Designing a nanobody against an archaeal Lrp/AsnC regulator

An arginine just past a helix marks this site, offering a positive side chain and a backbone open to hydrogen bonds. It belongs to the target, an Lrp/AsnC family transcriptional regulator from a Candidatus Bathyarchaeota archaeon. All structures and outcomes here come from a predictive model, and real binding may differ.

Target sequence: MVHAFILVKSAPGKDKAVEGEVSKVKGVKETHPVTGPYDLVAIVEVSELKEIGNLVREKIRVIDGVIETLTLICVSC

Starting nanobody: QVQLQESGGGLVQAGGSLRLSCAASRSDIDIYKVNWYRQPPGMQRELVATIFKSGGTYYADSVKGRFTISRDRARNTVYLQMNSLKPEDTGVYYCNAIILDRLIDEVLDYWGQGTQVTVSS

Predicted starting complex, target first:
Amino acid sequence: MVHAFILVKSAPGKDKAVEGEVSKVKGVKETHPVTGPYDLVAIVEVSELKEIGNLVREKIRVIDGVIETLTLICVSC
Amino acid sequence: QVQLQESGGGLVQAGGSLRLSCAASRSDIDIYKVNWYRQPPGMQRELVATIFKSGGTYYADSVKGRFTISRDRARNTVYLQMNSLKPEDTGVYYCNAIILDRLIDEVLDYWGQGTQVTVSS
């Protein structure tokens, strides 16, 4: 299994709606609101590395209210 | 194959206005969102404004109140109205779009070539 952390930045006032949509994405196991330059961390688990790129591009970045994402691939999970 | 073409850049005096356009080359696409980025001379590219499929918008603090992003859905064109321009707004402006290309049924990330904006004092 491949594990990743997707940091998500939301437009003002969209944090709750974005969290709700991200949590529904297949492969997203957990979501956690965070402080700092990003608003949400999504914990992702998929079978293959290429699925992370597809998930981010096709399922997360298309969500209304998402303005930026940063993908962190876990090297030791 | 989708291409984004920016236009409307140029030289303007401080306090002036410009309207940038970002036009998609095809009409058989669905645009999820459009971003405007800018790259000031010698600096990293930074997000300026976003318009979502819903019509909601986002602006960087540095441009809020001066810039307005809008969309003409019929022409698949997004505009950035830039008012009260300052020398620090100088840079290359890029449009970036998240698009469903219905020909290949894929969601892809597209970038324009950029348009130069120069604001002189």
């Amino acid at each position: 299994m491949v594990h990743a952390f997707i940091l998500v930045k939301s437009a003002p006032g969209k944090d709750k709606a974005v969290e709700g949509e991200v949590s529904k994405v297949k492969g997203v196991k957990e979501t956690h609101p965070v402080t700092g330059p990003y608003d949400l961390v999504a914990i992702v688990e998929v079978s293959e590395l290429k699925e992370i790129g597809n998930l981010v591009r096709e399922k997360i970045r298309v969500i209304d209210g998402v303005i930026e994402t940063l993908t962190l691939i876990c090297v030791s999970c | 194959q989708v291409q984004l073409q920016e236009s409307g850049g140029g030289l303007v005096q401080a306090g002036g206005s410009l309207r940038l356009s970002c036009a998609a080359s095809r009409s058989d696409i669905d645009i999820y969102k459009v971003n405007w980025y800018r790259q000031p001379p010698g600096m990293q590219r930074e997000l300026v404004a976003t318009i979502f499929k819903s019509g909601g918008t986002y602006y960087a603090d540095s441009v809020k109140g001066r810039f307005t992003i809008s969309r003409d859905r019929a022409r698949n064109t997004v505009y950035l109205q830039m008012n009260s321009l300052k020398p620090e707004d100088t840079g290359v402006y890029y449009c970036n779009a998240i698009i469903l290309d219905r020909l290949i049924d894929e969601v892809l990330d597209y970038w324009g070539q950029g348009t130069q904006v120069t604001v002189s004092s």

Numbering runs sequentially along each chain, without an antibody scheme. The arginine is target R61, which initially forms a salt bridge with binder D109 in CDR3, the third binding loop. In CDR1, binder Y32 rests on target V62, while binder K33 hydrogen-bonds to target backbone. In CDR2, binder F52 and Y58 cover the surface around target A11 and I67, and binder S54 hydrogen-bonds to target D64.

Every substitution is in the binder. Each mutant is made from, and compared with, the working design, meaning the best so far.

1. What does N96Q do at the base of CDR3? Prediction: Binding is essentially unchanged. Either amide only grazes target R61. Binder I98 gains contact with that arginine, while binder V107 loses a backbone hydrogen bond to target R57. The starting nanobody remains the working design.

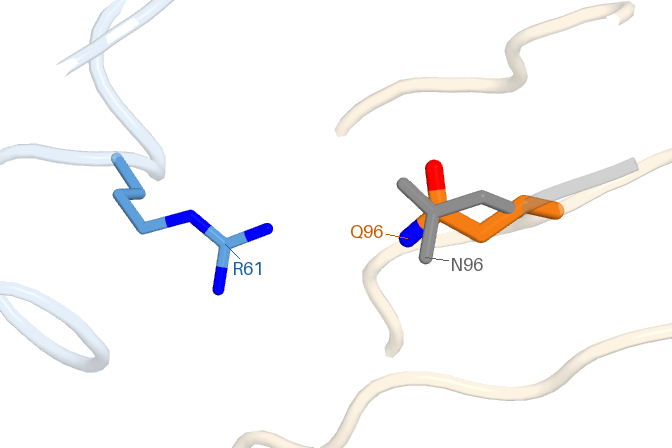
N96Q beside target R61, with the old side chain gray, the new one orange and target residues blue. In every panel, a dashed line is a polar contact in that particular model; the text follows the consensus of the predictions, so the two can differ.

2. How do S54N and Y58G in CDR2 fare with N96L in CDR3? Prediction: The mutant underperforms badly in silico, and the model cannot place it reliably. Binder S54 had bonded to target D64, and binder Y58 had covered target A11, P12 and I67. Glycine leaves nothing to cover them, a plausible cost, but the three substitutions cannot be separated.

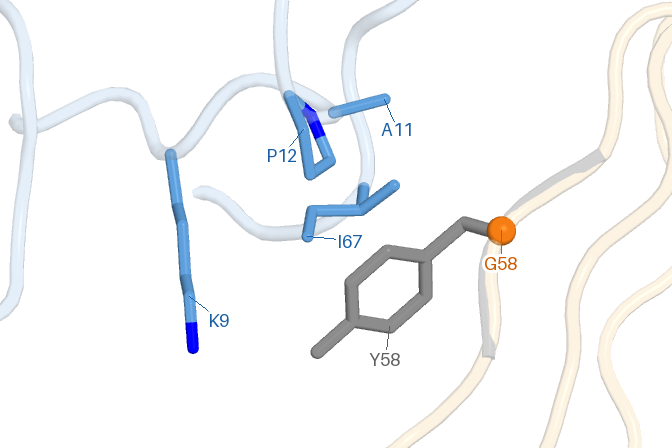
Y58G laid onto the earlier design's pose, with target K9, A11, P12 and I67.

3. What happens with Y58L in CDR2? Prediction: It is predicted to bind worse. Leucine still reaches target P12 and I67 but misses A11, and binder F52 slips off target V66 and I67. A broad ring probably spans this nonpolar patch better than a shorter, branched chain.

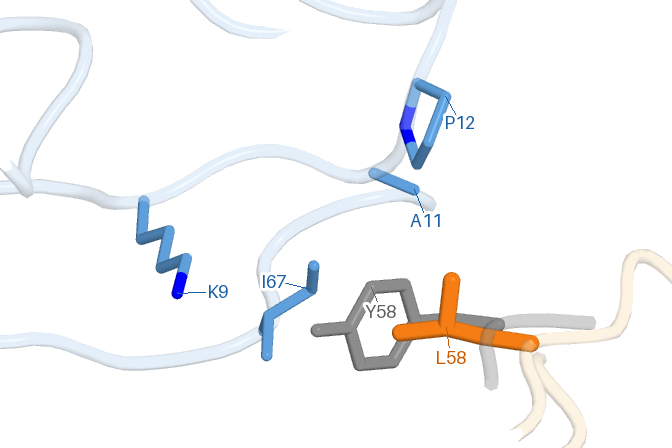
Y58L with target K9, A11, P12 and I67.

4. How does S54T in CDR2 compare? Prediction: This is a poorer predicted binder. Threonine keeps a side-chain hydrogen bond to target D64 and presses against it, but the backbone bond made by serine disappears. The extra methyl group may hinder a close approach.

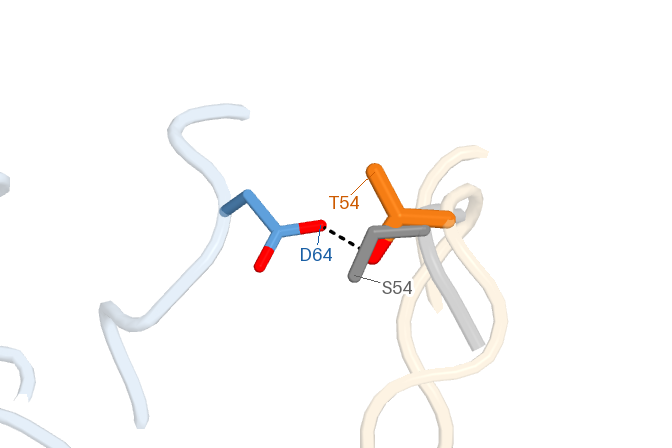
S54T beside target D64.

5. What follows from F52M in CDR2? Prediction: The mutant underperforms in silico. Methionine keeps target D64, G65 and I67 but gives up A11 and V66. Binder Y58 leaves target A11 and P12 and hydrogen-bonds to target K9. The rigid phenyl ring seems to help seat its neighbor as well as itself.

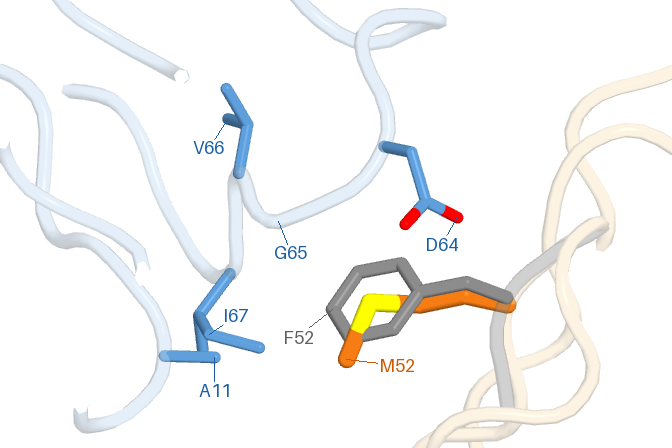
F52M with target A11, D64, G65, V66 and I67.

6. What comes of S54H and Y58W in CDR2 plus I98Y in CDR3? Prediction: The combination is predicted to bind far worse, with no dependable bound arrangement. All three side chains grow. Crowding at target D64 or the A11 and P12 patch is conceivable, but no single substitution can be blamed.

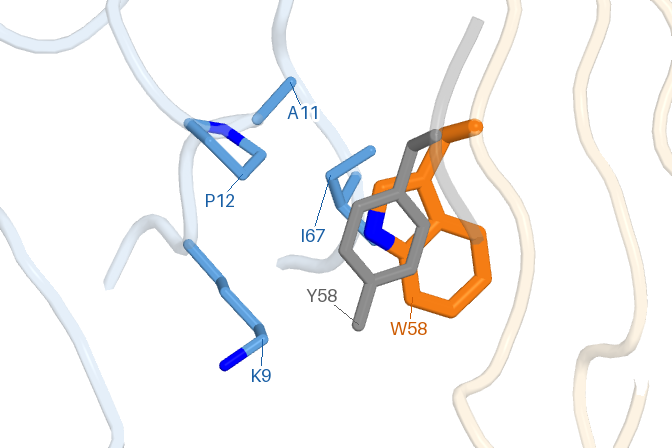
Y58W with target K9, A11, P12 and I67.

7. What is the effect of L108G in CDR3? Prediction: It outperforms the working design in silico and replaces it. Both residues merely brush target R57, and binder V107 loses its backbone bond to that arginine, so the contacts do not explain the gain. Glycine might let the loop bend more comfortably.

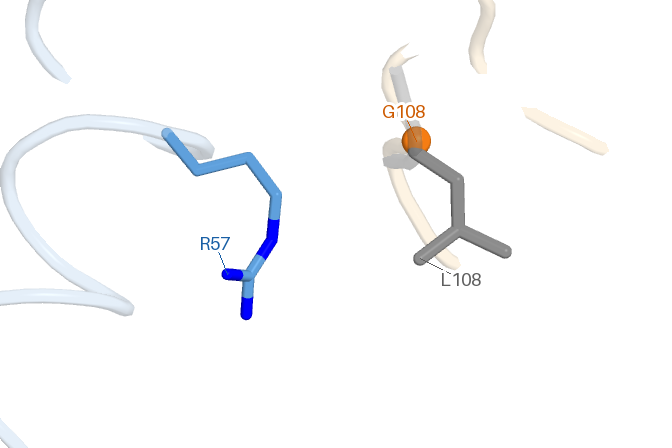
L108G near target R57.

8. How do K33T, Y58V and V107G, one in each CDR, perform? Prediction: The result is a much poorer predicted binder, and it is dropped. Threonine lacks lysine's hydrogen bond to the backbone of target V66, and valine misses target P12. Glycine trades packing on target E58 and V62 for a backbone bond to E58, while binder L100 takes up that packing. Shortening all three probably removes too much, though their shares are unknown.

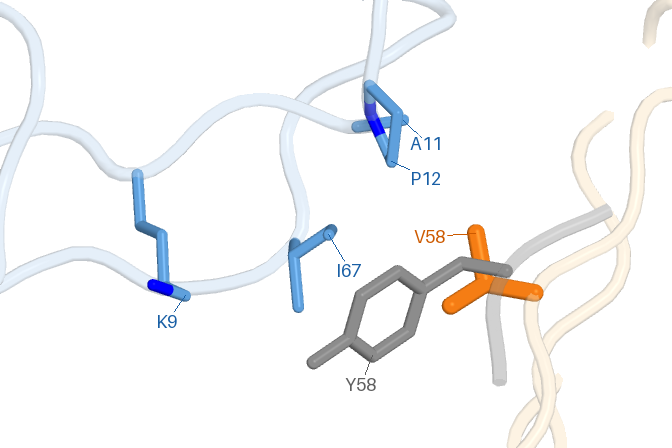
Y58V with target K9, A11, P12 and I67.

9. What about F52T and Y58T in CDR2 with D109E in CDR3? Prediction: The mutant falls far behind in silico, and its position on the target is uncertain. Small polar side chains replace both rings around target A11 and I67, and the acid paired with target R61 lengthens. Losing the rings is a likely cause, but is not isolated.

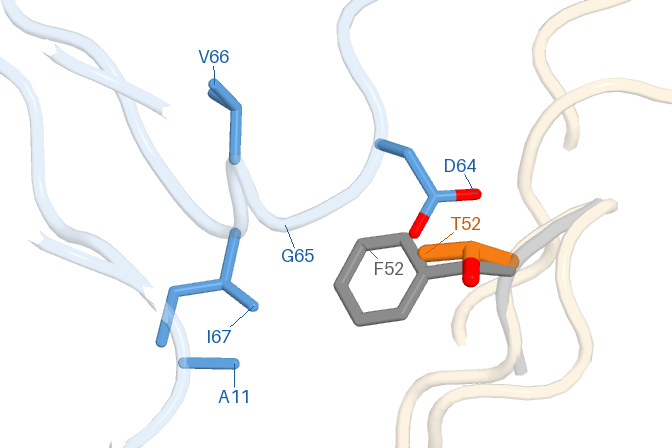
F52T laid onto the earlier design's pose, with target A11, D64, G65, V66 and I67.

10. What does F52Y do in CDR2? Prediction: It is predicted to bind worse. Tyrosine hydrogen-bonds to the backbone of target V66 and reaches I63, but leaves A11 and I67. Binder S54 loses its backbone bond to target D64, and binder Y58 loses target P12. Accommodating the hydroxyl apparently disturbs the whole loop.

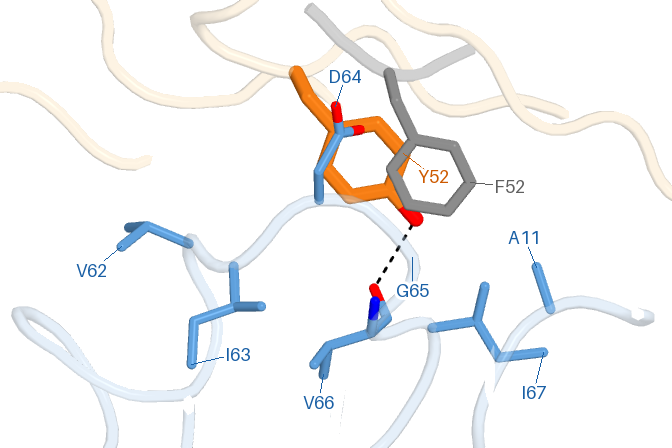
F52Y with target A11 and the stretch from V62 to I67.

11. How does Y32W in CDR1 fare? Prediction: The mutant underperforms in silico. Either ring lies against target V62. Binder K33 and I98 gain contacts around target R61, while binder F52 loses target V66 and binder V107 loses target E58. The larger ring may shift the fit unfavorably in this setting.

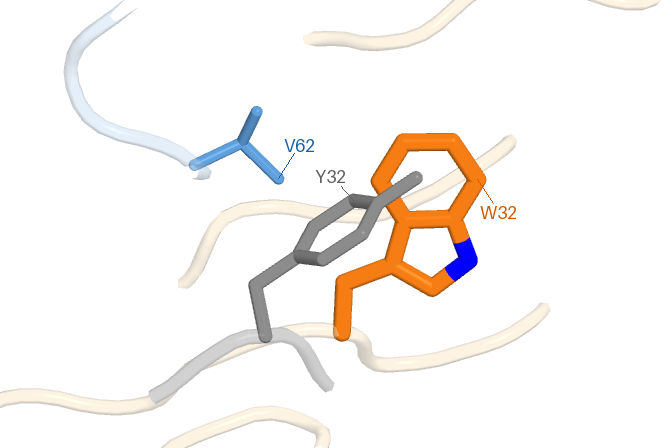
Y32W beside target V62.

12. What happens with I98Y in CDR3? Prediction: This is a better predicted binder, and it becomes the working design. Isoleucine had only skimmed target R61 and V62. Tyrosine lies against both, covers target R57 and hydrogen-bonds to its backbone. Rings stack well on arginines, so it probably fills an underused space, a benefit that mutant 6's other substitutions may have masked.

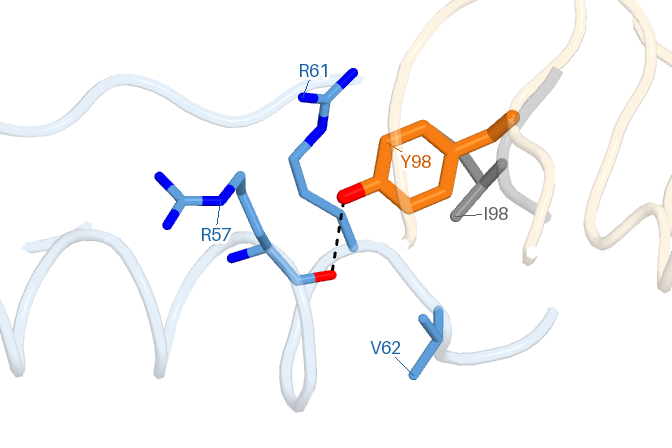
I98Y with target R57, R61 and V62.

13. What follows from Y32A, S54D and D109E, one in each CDR? Prediction: The mutant is predicted to bind much worse. Alanine loses target V62. Aspartate forms a salt bridge with target K14 but brings negative charge close to target D64. Glutamate rests on target R57 instead of pairing with R61. Any of these could contribute.

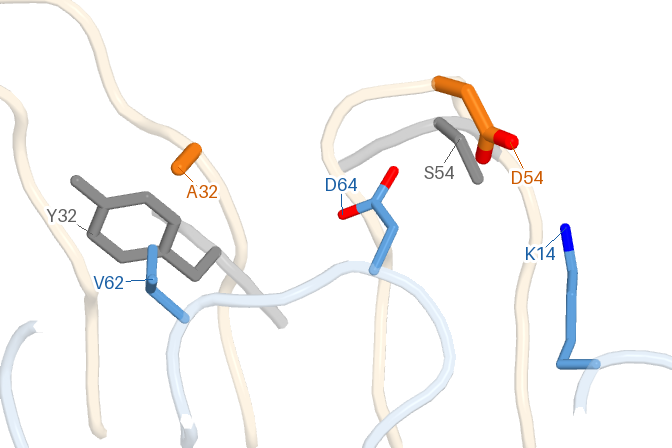
S54D and Y32A with target K14, V62 and D64.

14. How does D109Q in CDR3 compare? Prediction: It underperforms in silico. The salt bridge to target R61 gives way to glancing contact with R57 and R61, and binder F52 loses target A11 and V66. A neutral amide presumably complements these arginines less well than aspartate.

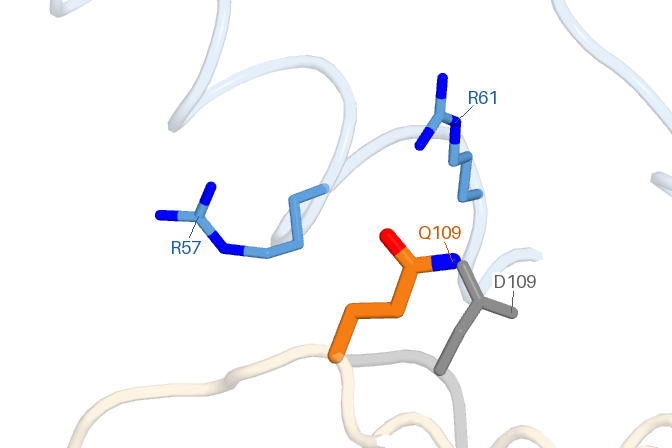
D109Q with target R57 and R61.

15. What is the effect of Y32R in CDR1? Prediction: It is a far poorer predicted binder. Arginine still touches target V62, but binder Y98 loses its hydrogen bond to target R57, and binder V107 loses its packing there. A flexible, charged chain probably makes a poor cover for valine.

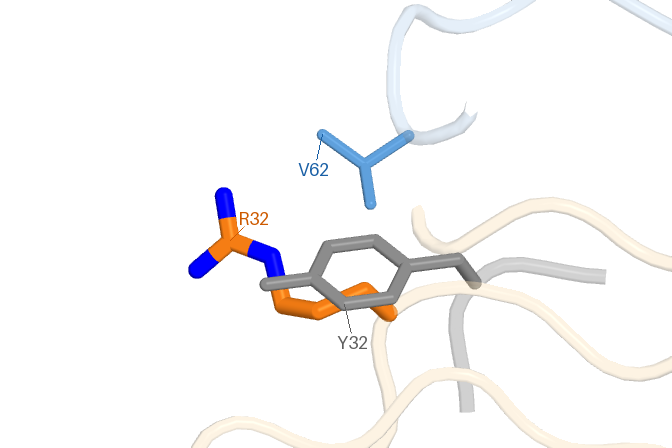
Y32R beside target V62.

16. What comes of K53S in CDR2? Prediction: The mutant is predicted to bind far worse. Both residues have only marginal contact with target D64, so direct contacts explain little. Farther away, binder Y98 loses its bond to target R57 and binder D109 its salt bridge to target R61. Lysine may support the overall fit through attraction to D64.

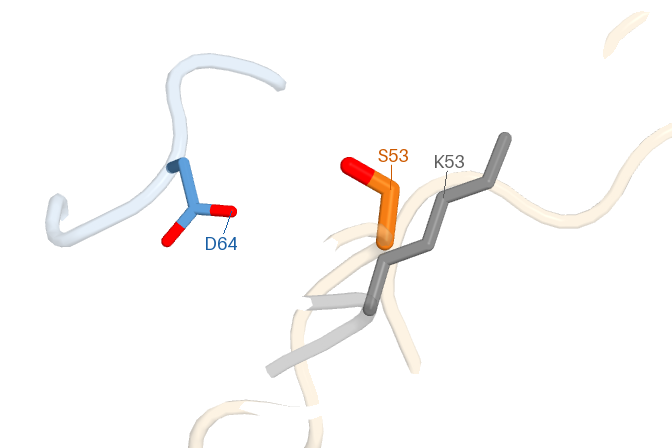
K53S near target D64.

17. How do Y32W in CDR1, G56S in CDR2 and E106R in CDR3 perform? Prediction: Together they outperform the working design in silico and are carried forward. Tryptophan stays on target V62, and serine just reaches target D64. Where glutamate had no lasting contact, arginine forms a salt bridge with target E58, despite the like charge of nearby target R57. Binder framework residue L47 also meets target I67. The charge reversal is a plausible contributor, especially as Y32W alone lost earlier, but no mutant isolates it.

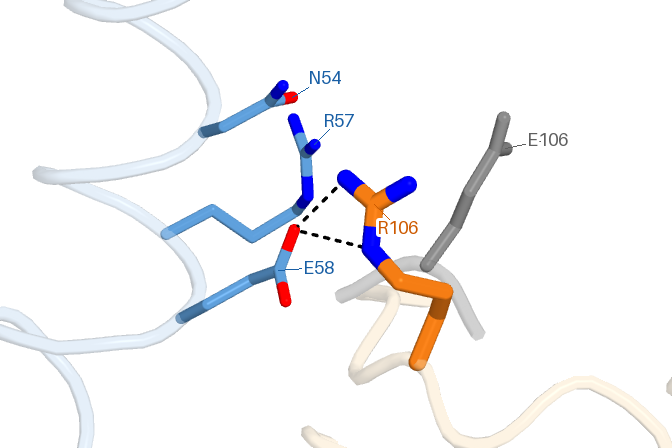
E106R with target N54, R57 and E58, the old binder laid onto the new pose.

18. What does Y58R do in CDR2? Prediction: It underperforms severely in silico, and the model finds no reliable placement. Tyrosine had covered target A11, P12 and I67, a nonpolar patch that probably offers little to a charged side chain.

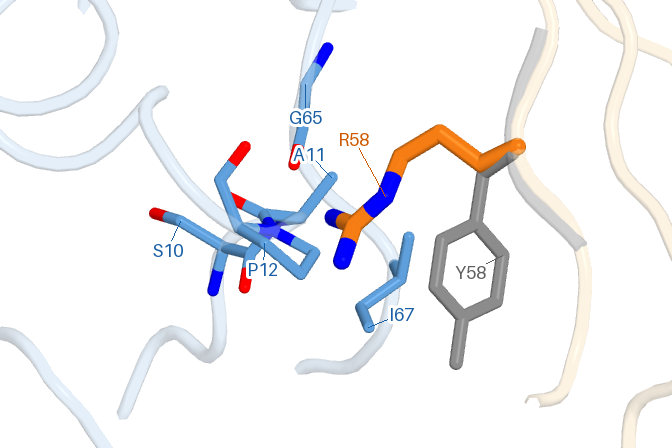
Y58R laid onto the earlier design's pose, with target S10, A11, P12, G65 and I67.

The best design is mutant 17, which carries Y32W, G56S, I98Y, E106R and L108G. It is predicted to bind far better than the starting nanobody, with a confidently modelled interface.

Final nanobody: QVQLQESGGGLVQAGGSLRLSCAASRSDIDIWKVNWYRQPPGMQRELVATIFKSGSTYYADSVKGRFTISRDRARNTVYLQMNSLKPEDTGVYYCNAYILDRLIDRVGDYWGQGTQVTVSS

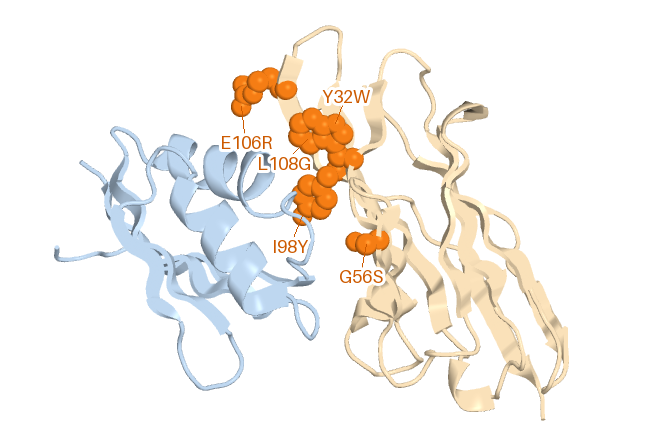
The final complex, with the target pale blue, the binder pale orange and side chains that differ from the start as orange spheres.

The predictions favor aromatic cover along this site: binder F52 over target D64 and G65, Y58 over target A11, P12 and I67, and Y98 against target R57, R61 and V62. Binder position 32 suits a ring on target V62, with the choice of tyrosine or tryptophan apparently depending on the other substitutions.

Among polar binder residues, they favor a small S54 bonded to target D64, K53 beside it, and K33 reaching target backbone. Aspartate is preferred at binder 109, although in the final model it rests on target R57 without the R61 salt bridge. Glycine helps at binder 108, and arginine at binder 106 may help by pairing with target E58.

The predictions argue against replacing binder F52 or Y58, even with similar residues, against enlarging S54 or putting arginine at 32, and against removing the charge at 53 or 109. A new hydrogen bond or salt bridge is not enough if neighboring contacts are lost to make it.